The target is the HTH OST-type domain of meiosis regulator and mRNA stability factor 1 from Bos taurus.

Target sequence: QVKRFTQDLLKLLKSQASKQVIVKEFAQAYHWCFSKDWDVTEYGVCELIDIISEIPDTTICLSQQDSEAMICIPR

Starting minibinder sequence: SNHGGVSRAELEALVRSLARALKNGAKLDQVRRTVRKQLGPVLSAEEIADALRDGVDDFLKNNPEVDAKLLRRQIEQVIRMILEEAQ

The predicted pose of the binder on its target:
């Protein structure tokens, strides 16, 4: 399921003007992008971070800004 | 409420979510962490065990297609992990 999630996540990030999304706001961004509710159990994990941590750093980047975790496309 | 402010309906909903995650490949350690995060603030480890068992019973009554033997085994393993941490 990591491969499918990675594809969906890249679509979501590319739909954002900044090419990034705040982790706290992920569920809203997902809903807006895909017209369905975010449900992490669809991807066989219990939390968003559990699946993001399996994605290579060259594909998806996590960063920290002012106590906020951000999901970004590297370079 | 039946478990320290956590209703039976909330427990069934939690178990429904855990069962779906497990069916889709979630690891027991992920399930344990989620249970501790959601129930730990209000329930002791022993109360969590009782709450999960009640939630599983209620979930299985409403979802007879689910492999009850497998789900109970998985949840009891999570309970064991939680109880061992509390020692």
């Amino acid at each position: 399921q990591v491969k499918r999630f990675t594809q969906d996540l890249l679509k979501l990030l590319k739909s954002q003007a900044s090419k990034q999304v705040i982790v706290k706001e992920f569920a809203q961004a997902y809903h807006w992008c895909f017209s369905k509710d975010w449900d992490v159990t669809e991807y066989g994990v219990c939390e968003l971070i559990d699946i993001i941590s399996e994605i290579p750093d060259t594909t998806i980047c996590l960063s920290q800004q002012d106590s906020e975790a951000m999901i970004c496309i590297p370079r | 409420s039946n478990h320290g402010g956590v209703s039976r309906a909330e427990l069934e909903a939690l178990v429904r979510s855990l069962a779906r995650a497990l069916k889709n490949g979630a690891k027991l350690d992920q399930v344990r962490r989620t249970v501790r995060k959601q129930l730990g603030p209000v329930l002791s480890a022993e109360e969590i065990a009782d709450a999960l068992r009640d939630g599983v019973d209620d979930f299985l009554k409403n979802n007879p297609e689910v492999d009850a033997k497998l789900l109970r085994r998985q949840i009891e393993q999570v309970i064991r992990m939680i109880l061992e941490e509390a020692q």

All structures and outcomes described here are computational predictions, and none has been checked by experiment.

The first variant carries Gln30Val in helix 2 of the binder. The starting design has no reliably modelled binding position, so no contacts can be assigned to Gln30. Predicted binding stays about the same. The variant cannot be placed with confidence either, and the starting design remains the parent, the design on which further replacements are made.

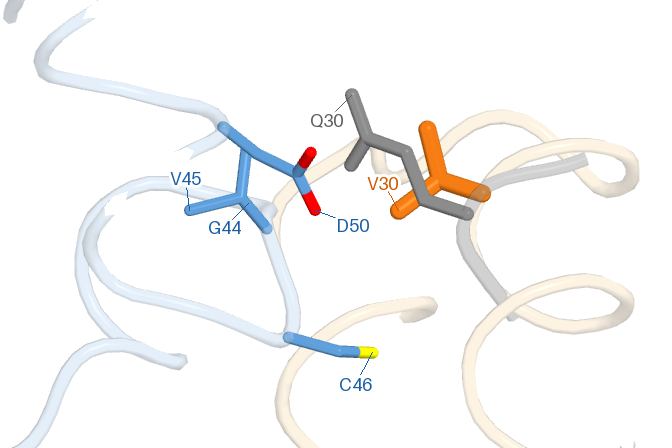
Gln30Val, with the old side chain in gray, the new one in orange, and target Gly44, Val45, Cys46 and Asp50 in blue. Here and below, any dashes link polar atoms that lie close in one sampled model; the description keeps to bonds found in a majority of the models.

Thr34Tyr changes another helix 2 residue whose contacts are undefined. The replacement is predicted to strengthen binding. The binder now adopts a defined position, with Tyr34 resting against target Cys46 and Glu47. The aromatic ring probably offers this loop a broad packing surface that the short threonine cannot supply. This variant becomes the parent.

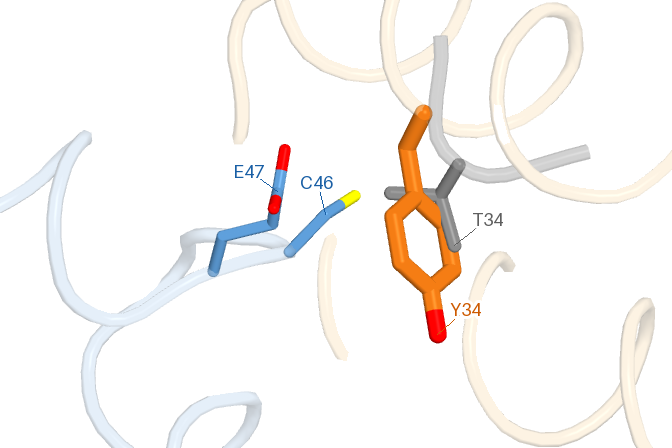
Thr34Tyr with target Cys46 and Glu47.

Gln30Asn+Lys37His alters two helix 2 residues: Gln30 lies against target Asp50, while Lys37 packs against target Glu47 and forms a salt bridge with it. The pair is predicted to weaken binding and is dropped. Asn30 keeps the Asp50 contact and hydrogen-bonds to target Glu54, but His37 only grazes Glu47. Elsewhere, binder Arg20 trades its salt bridge to target Glu42 for a hydrogen bond to Thr41, and binder Ala26 meets target Gly44. A shorter, mostly uncharged histidine is a plausible cause, although this variant alone cannot separate the two replacements.

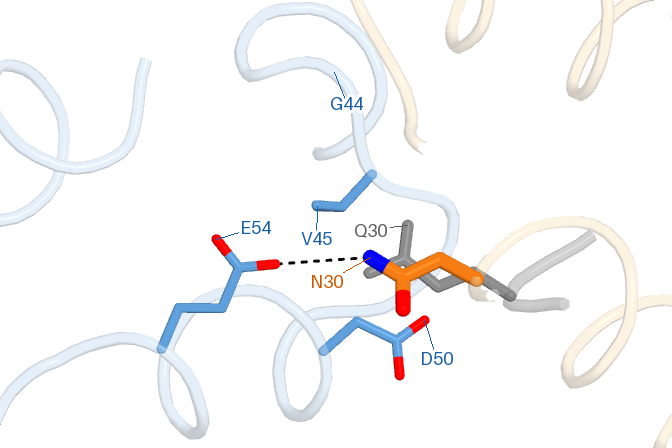
Gln30Asn with target Gly44, Val45, Asp50 and Glu54.

In Arg20Lys+Gly55Ala, the helix 1 arginine being replaced forms salt bridges with target Asp39 and Glu42 and packs against Thr41 and Glu42. Binder Gly55, in helix 3, has no persistent contact with the target. Predicted binding is essentially unchanged, so the parent stays. Lys20 reproduces the arginine's contacts, suggesting that either positive side chain suits this acidic patch, and Ala55 does not engage the target.

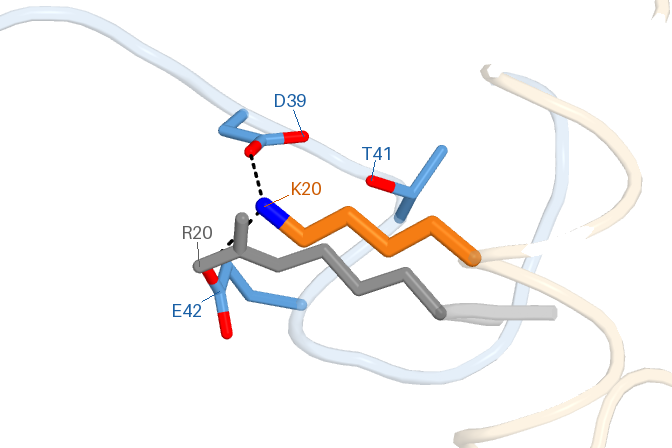
Arg20Lys with target Asp39, Thr41 and Glu42.

Arg33Lys+Gln38Lys replaces two helix 2 residues, an arginine paired with target Asp50 and a glutamine with no lasting target contact. The variant is predicted to bind about as well as the parent and is not kept. Lys33 preserves the salt bridge, Lys38 finds no partner, and binder Arg20 loses its bridge to target Glu42. Conserving the charge at position 33 may explain why so little changes.

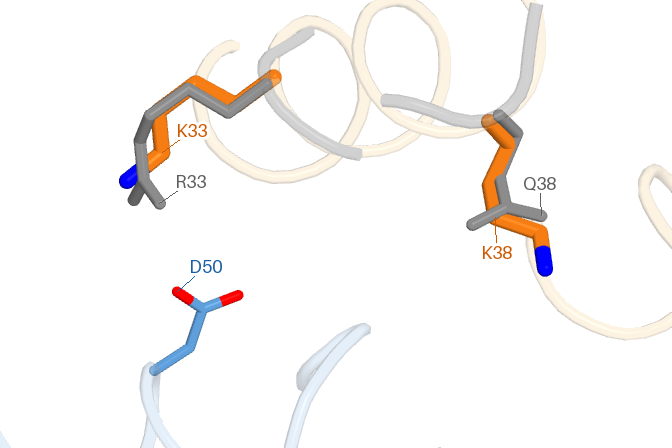
Arg33Lys+Gln38Lys with target Asp50.

Gln30Trp puts a large aromatic group where the glutamine rests on target Asp50. Binding is predicted to weaken, and the parent is retained. Trp30 reaches target Val45, Asp50 and Glu54, while binder Arg20 again exchanges its bridge to target Glu42 for a hydrogen bond to Thr41. Wider contact is evidently not sufficient: the bulky indole may fit awkwardly, or cover the two carboxylates without giving them a hydrogen bond.

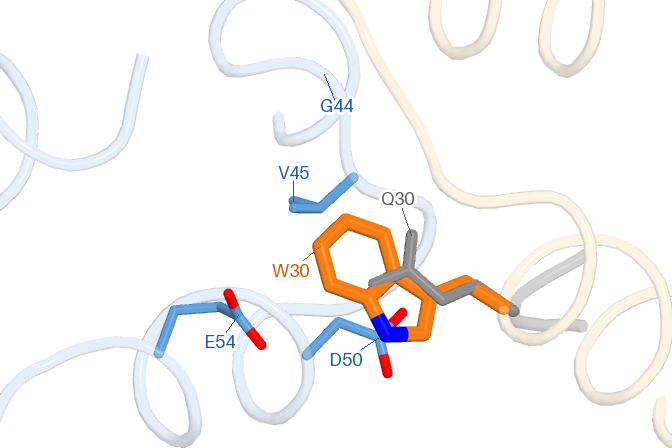
Gln30Trp with target Gly44, Val45, Asp50 and Glu54.

Gln30Asn, now on its own, shortens the amide side chain lying against target Asp50. It has no clear effect on predicted binding and is not carried forward. Asn30 still touches Asp50, although the salt bridge from binder Arg20 to target Glu42 and a backbone hydrogen bond between binder Ala26 and target Gly44 disappear. Because asparagine alone is tolerated, the earlier loss with Gln30Asn+Lys37His probably stems from Lys37His and the missing salt bridge to target Glu47.

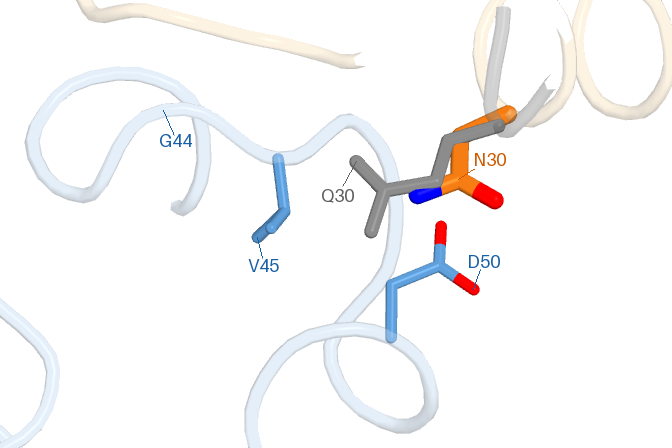
Gln30Asn with target Gly44, Val45 and Asp50.

Arg20Lys+Arg33Lys changes both the arginine that bridges target Asp39 and Glu42 and the one that bridges target Asp50. Together, the replacements are predicted to strengthen binding, and both enter the parent. Lys20 keeps the arginine's contacts, whereas Lys33 no longer holds a consistent one. The contacts do not explain the gain, and neither lysine can take the credit alone, since each appeared earlier in a neutral pair.

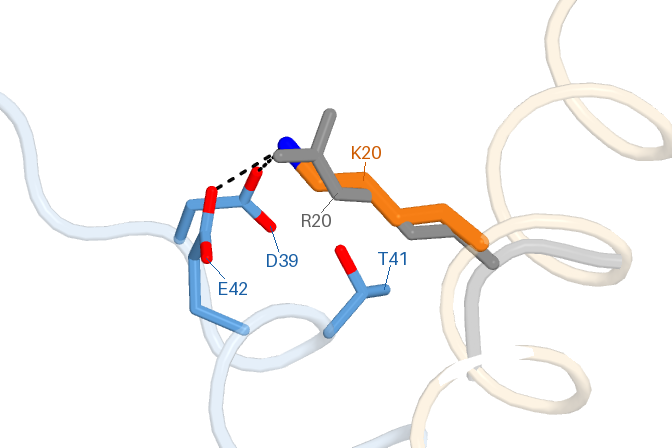
Arg20Lys beside target Asp39, Thr41 and Glu42.

Gln30Tyr replaces a glutamine that, in this parent, only brushes target Gly44, Val45, Cys46, Asp50 and Glu54. Stronger binding is predicted, making this variant the new parent. Tyr30 packs against target Val45, Asp50 and Glu54 and hydrogen-bonds to Glu54. Around it, binder Ala26 settles on target Gly44, and binder Lys27 and Lys33 form salt bridges with target Glu54 and Asp50, respectively. Tyrosine covers the same residues as tryptophan did, so its advantage may lie in a smaller ring tipped with a hydroxyl that can pair with a carboxylate.

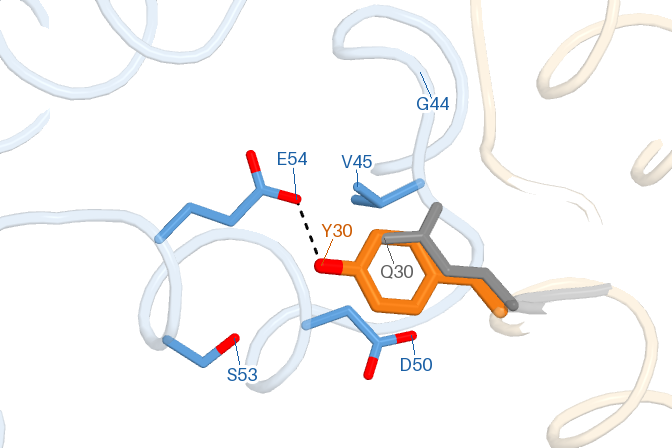
Gln30Tyr with target Gly44, Val45, Asp50, Ser53 and Glu54.

Tyr30Val substitutes a small branched side chain for the ring that contacts target Val45, Asp50 and Glu54. It is predicted to weaken binding, so Tyr30 stays. Val30 makes only glancing contact with target Val45, Cys46 and Asp50. Binder Lys27 also loses its bridge to target Glu54, and binder Lys20 its packing against target Glu42. Valine appears too short to span this surface, and its side chain cannot hydrogen-bond.

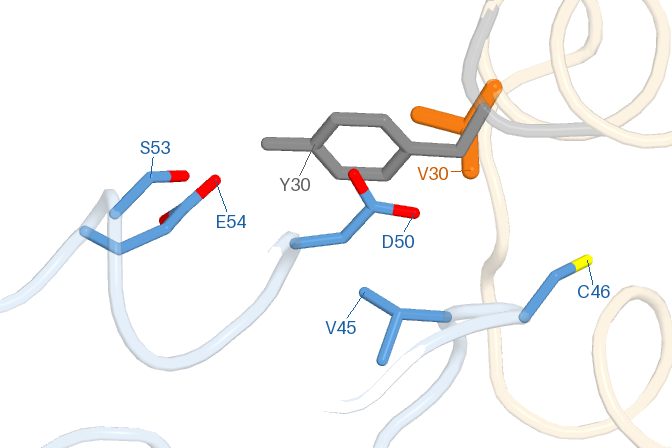
Tyr30Val with target Val45, Cys46, Asp50, Ser53 and Glu54.

Val31Asn introduces a polar group at a helix 2 position that only skims target Cys46. The variant is predicted to bind more weakly and is set aside. Asn31 has no stable target contact, and the contacts of helix 1 rearrange. Binder Ser17 meets target Cys46, binder Ala21 moves from target Thr41 to Gly44 and Val45, and binder Lys20 loses both its packing and its salt bridge with target Glu42. The valine may therefore act indirectly, helping to position the binder's helices in a way that asparagine, which is polar and poorly suited to helices, does not.

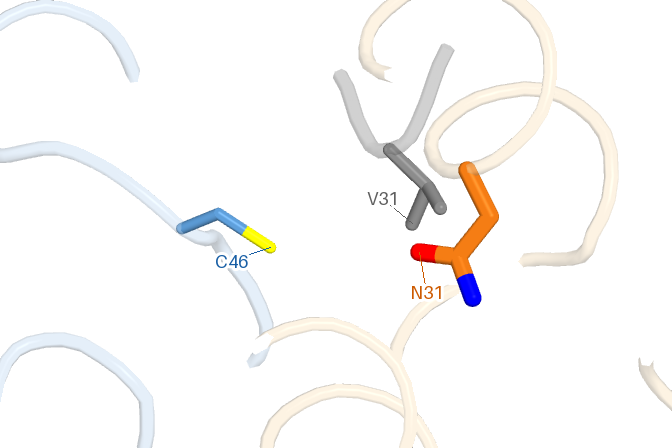
Val31Asn with target Cys46.

Tyr30Lys places a positive charge where the tyrosine lies across target Val45, Asp50 and Glu54. The prediction is for weaker binding, and the parent is unchanged. Lys30 packs against Asp50 and forms a salt bridge with it, but binder Lys27 and Lys33 lose their bridges, and binder Ala26 leaves target Gly44. The new lysine may simply compete with Lys33 for the same carboxylate while giving up the ring's broader packing.

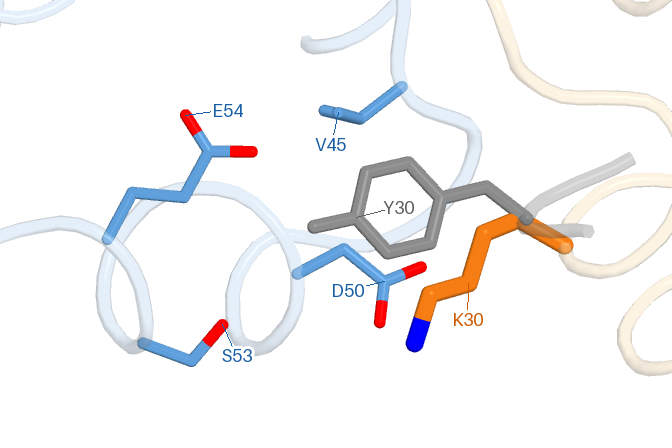
Tyr30Lys with target Val45, Asp50, Ser53 and Glu54.

Ser17Met lengthens a helix 1 residue that scarcely reaches target Thr41. This replacement is predicted to strengthen binding and joins the parent. Met17 packs against both Thr41 and Cys46 of the target. Its flexible, nonpolar side chain probably fills space that serine leaves open, adding to the cover that binder Tyr34 already gives Cys46.

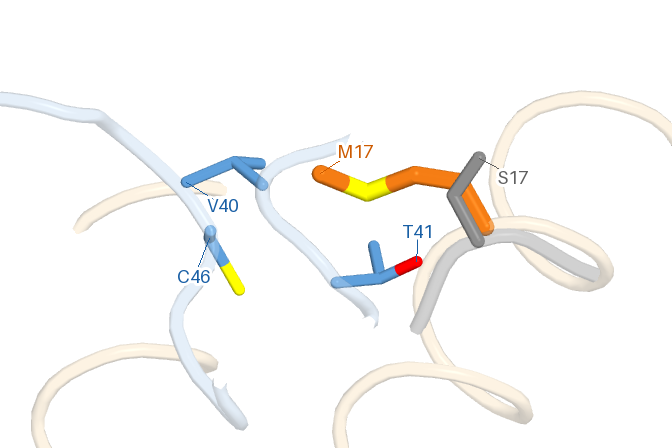
Ser17Met with target Val40, Thr41 and Cys46.

Tyr30Thr+Gly55Ala changes the tyrosine that contacts target Val45, Asp50 and Glu54, along with the helix 3 glycine outside the interface. Predicted binding weakens, and neither replacement is kept. Thr30 touches target Cys46 and Asp50 only lightly, and Ala55 has no regular partner on the target. Binder Lys27 and Lys33 lose their salt bridges, and binder Lys37 stops packing against target Glu47. The two replacements are not separated here, but the lost contacts suggest that a hydroxyl on a short side chain cannot stand in for tyrosine.

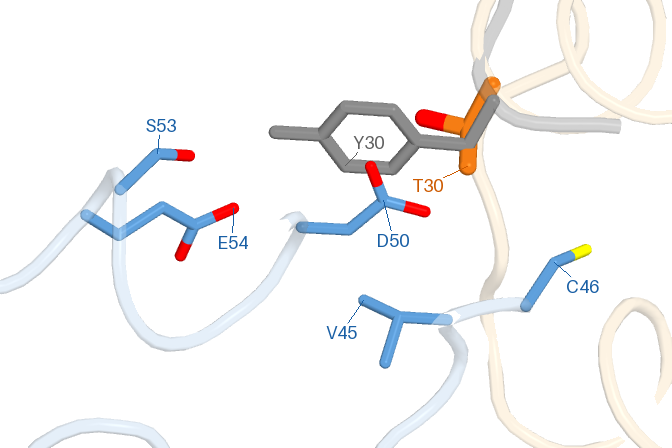
Tyr30Thr with target Val45, Cys46, Asp50, Ser53 and Glu54.

Tyr34Phe removes the hydroxyl from the ring that rests on target Cys46 and Glu47. Binding is predicted to remain much the same, and the parent keeps Tyr34. Phe34 makes the same contacts, which suggests that the ring does the work at this position and the hydroxyl is dispensable.

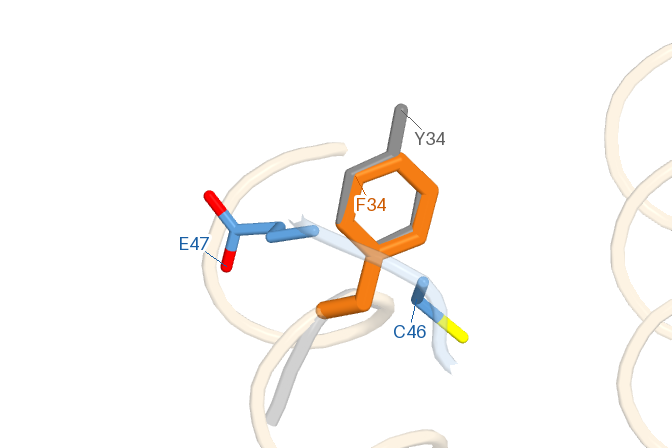
Tyr34Phe with target Cys46 and Glu47.

The best design overall carries Ser17Met+Arg20Lys+Gln30Tyr+Arg33Lys+Thr34Tyr. It is predicted to bind far more strongly than the starting design, although confidence in its modelled interface is only moderate.

Final sequence: SNHGGVSRAELEALVRMLAKALKNGAKLDYVRKYVRKQLGPVLSAEEIADALRDGVDDFLKNNPEVDAKLLRRQIEQVIRMILEEAQ

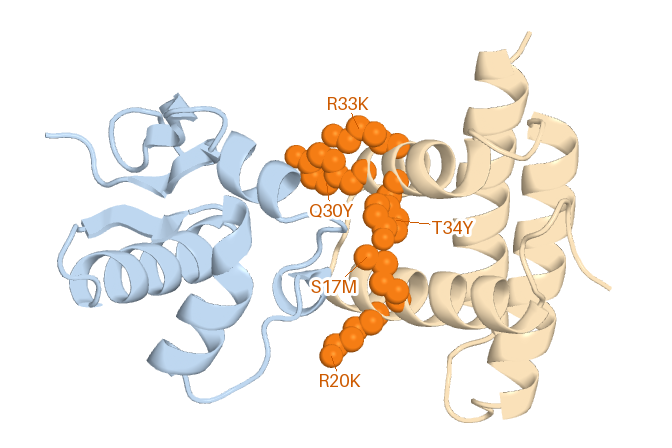
The final complex, with the target in pale blue, the binder in pale orange, and the side chains that differ from the start as orange spheres.

The predictions favor a binder that covers the target's Thr41, Val45 and Cys46 with nonpolar and aromatic side chains and meets the surrounding acidic residues with positive charges. On binder helix 2, they favor an aromatic ring at position 34, either tyrosine or phenylalanine, and tyrosine at position 30, where packing combines with a hydrogen bond to target Glu54. On helix 1, methionine at position 17 extends the packing. Binder Ala21 and Ala26 sit against target Thr41 and Gly44, respectively, and binder Asn24 adds hydrogen bonds to target Gln1 and the Thr41 backbone.

Binder lysines supply the modelled salt bridges: Lys20 to target Asp39 and Glu42, Lys27 to Glu54, Lys33 to Asp50, and Lys37 to Glu47. The predictions disfavor tryptophan at binder position 30, as well as trading its tyrosine for lysine or a short side chain. They also argue against asparagine in place of Val31, despite that residue's minimal target contact, and probably against histidine in place of Lys37.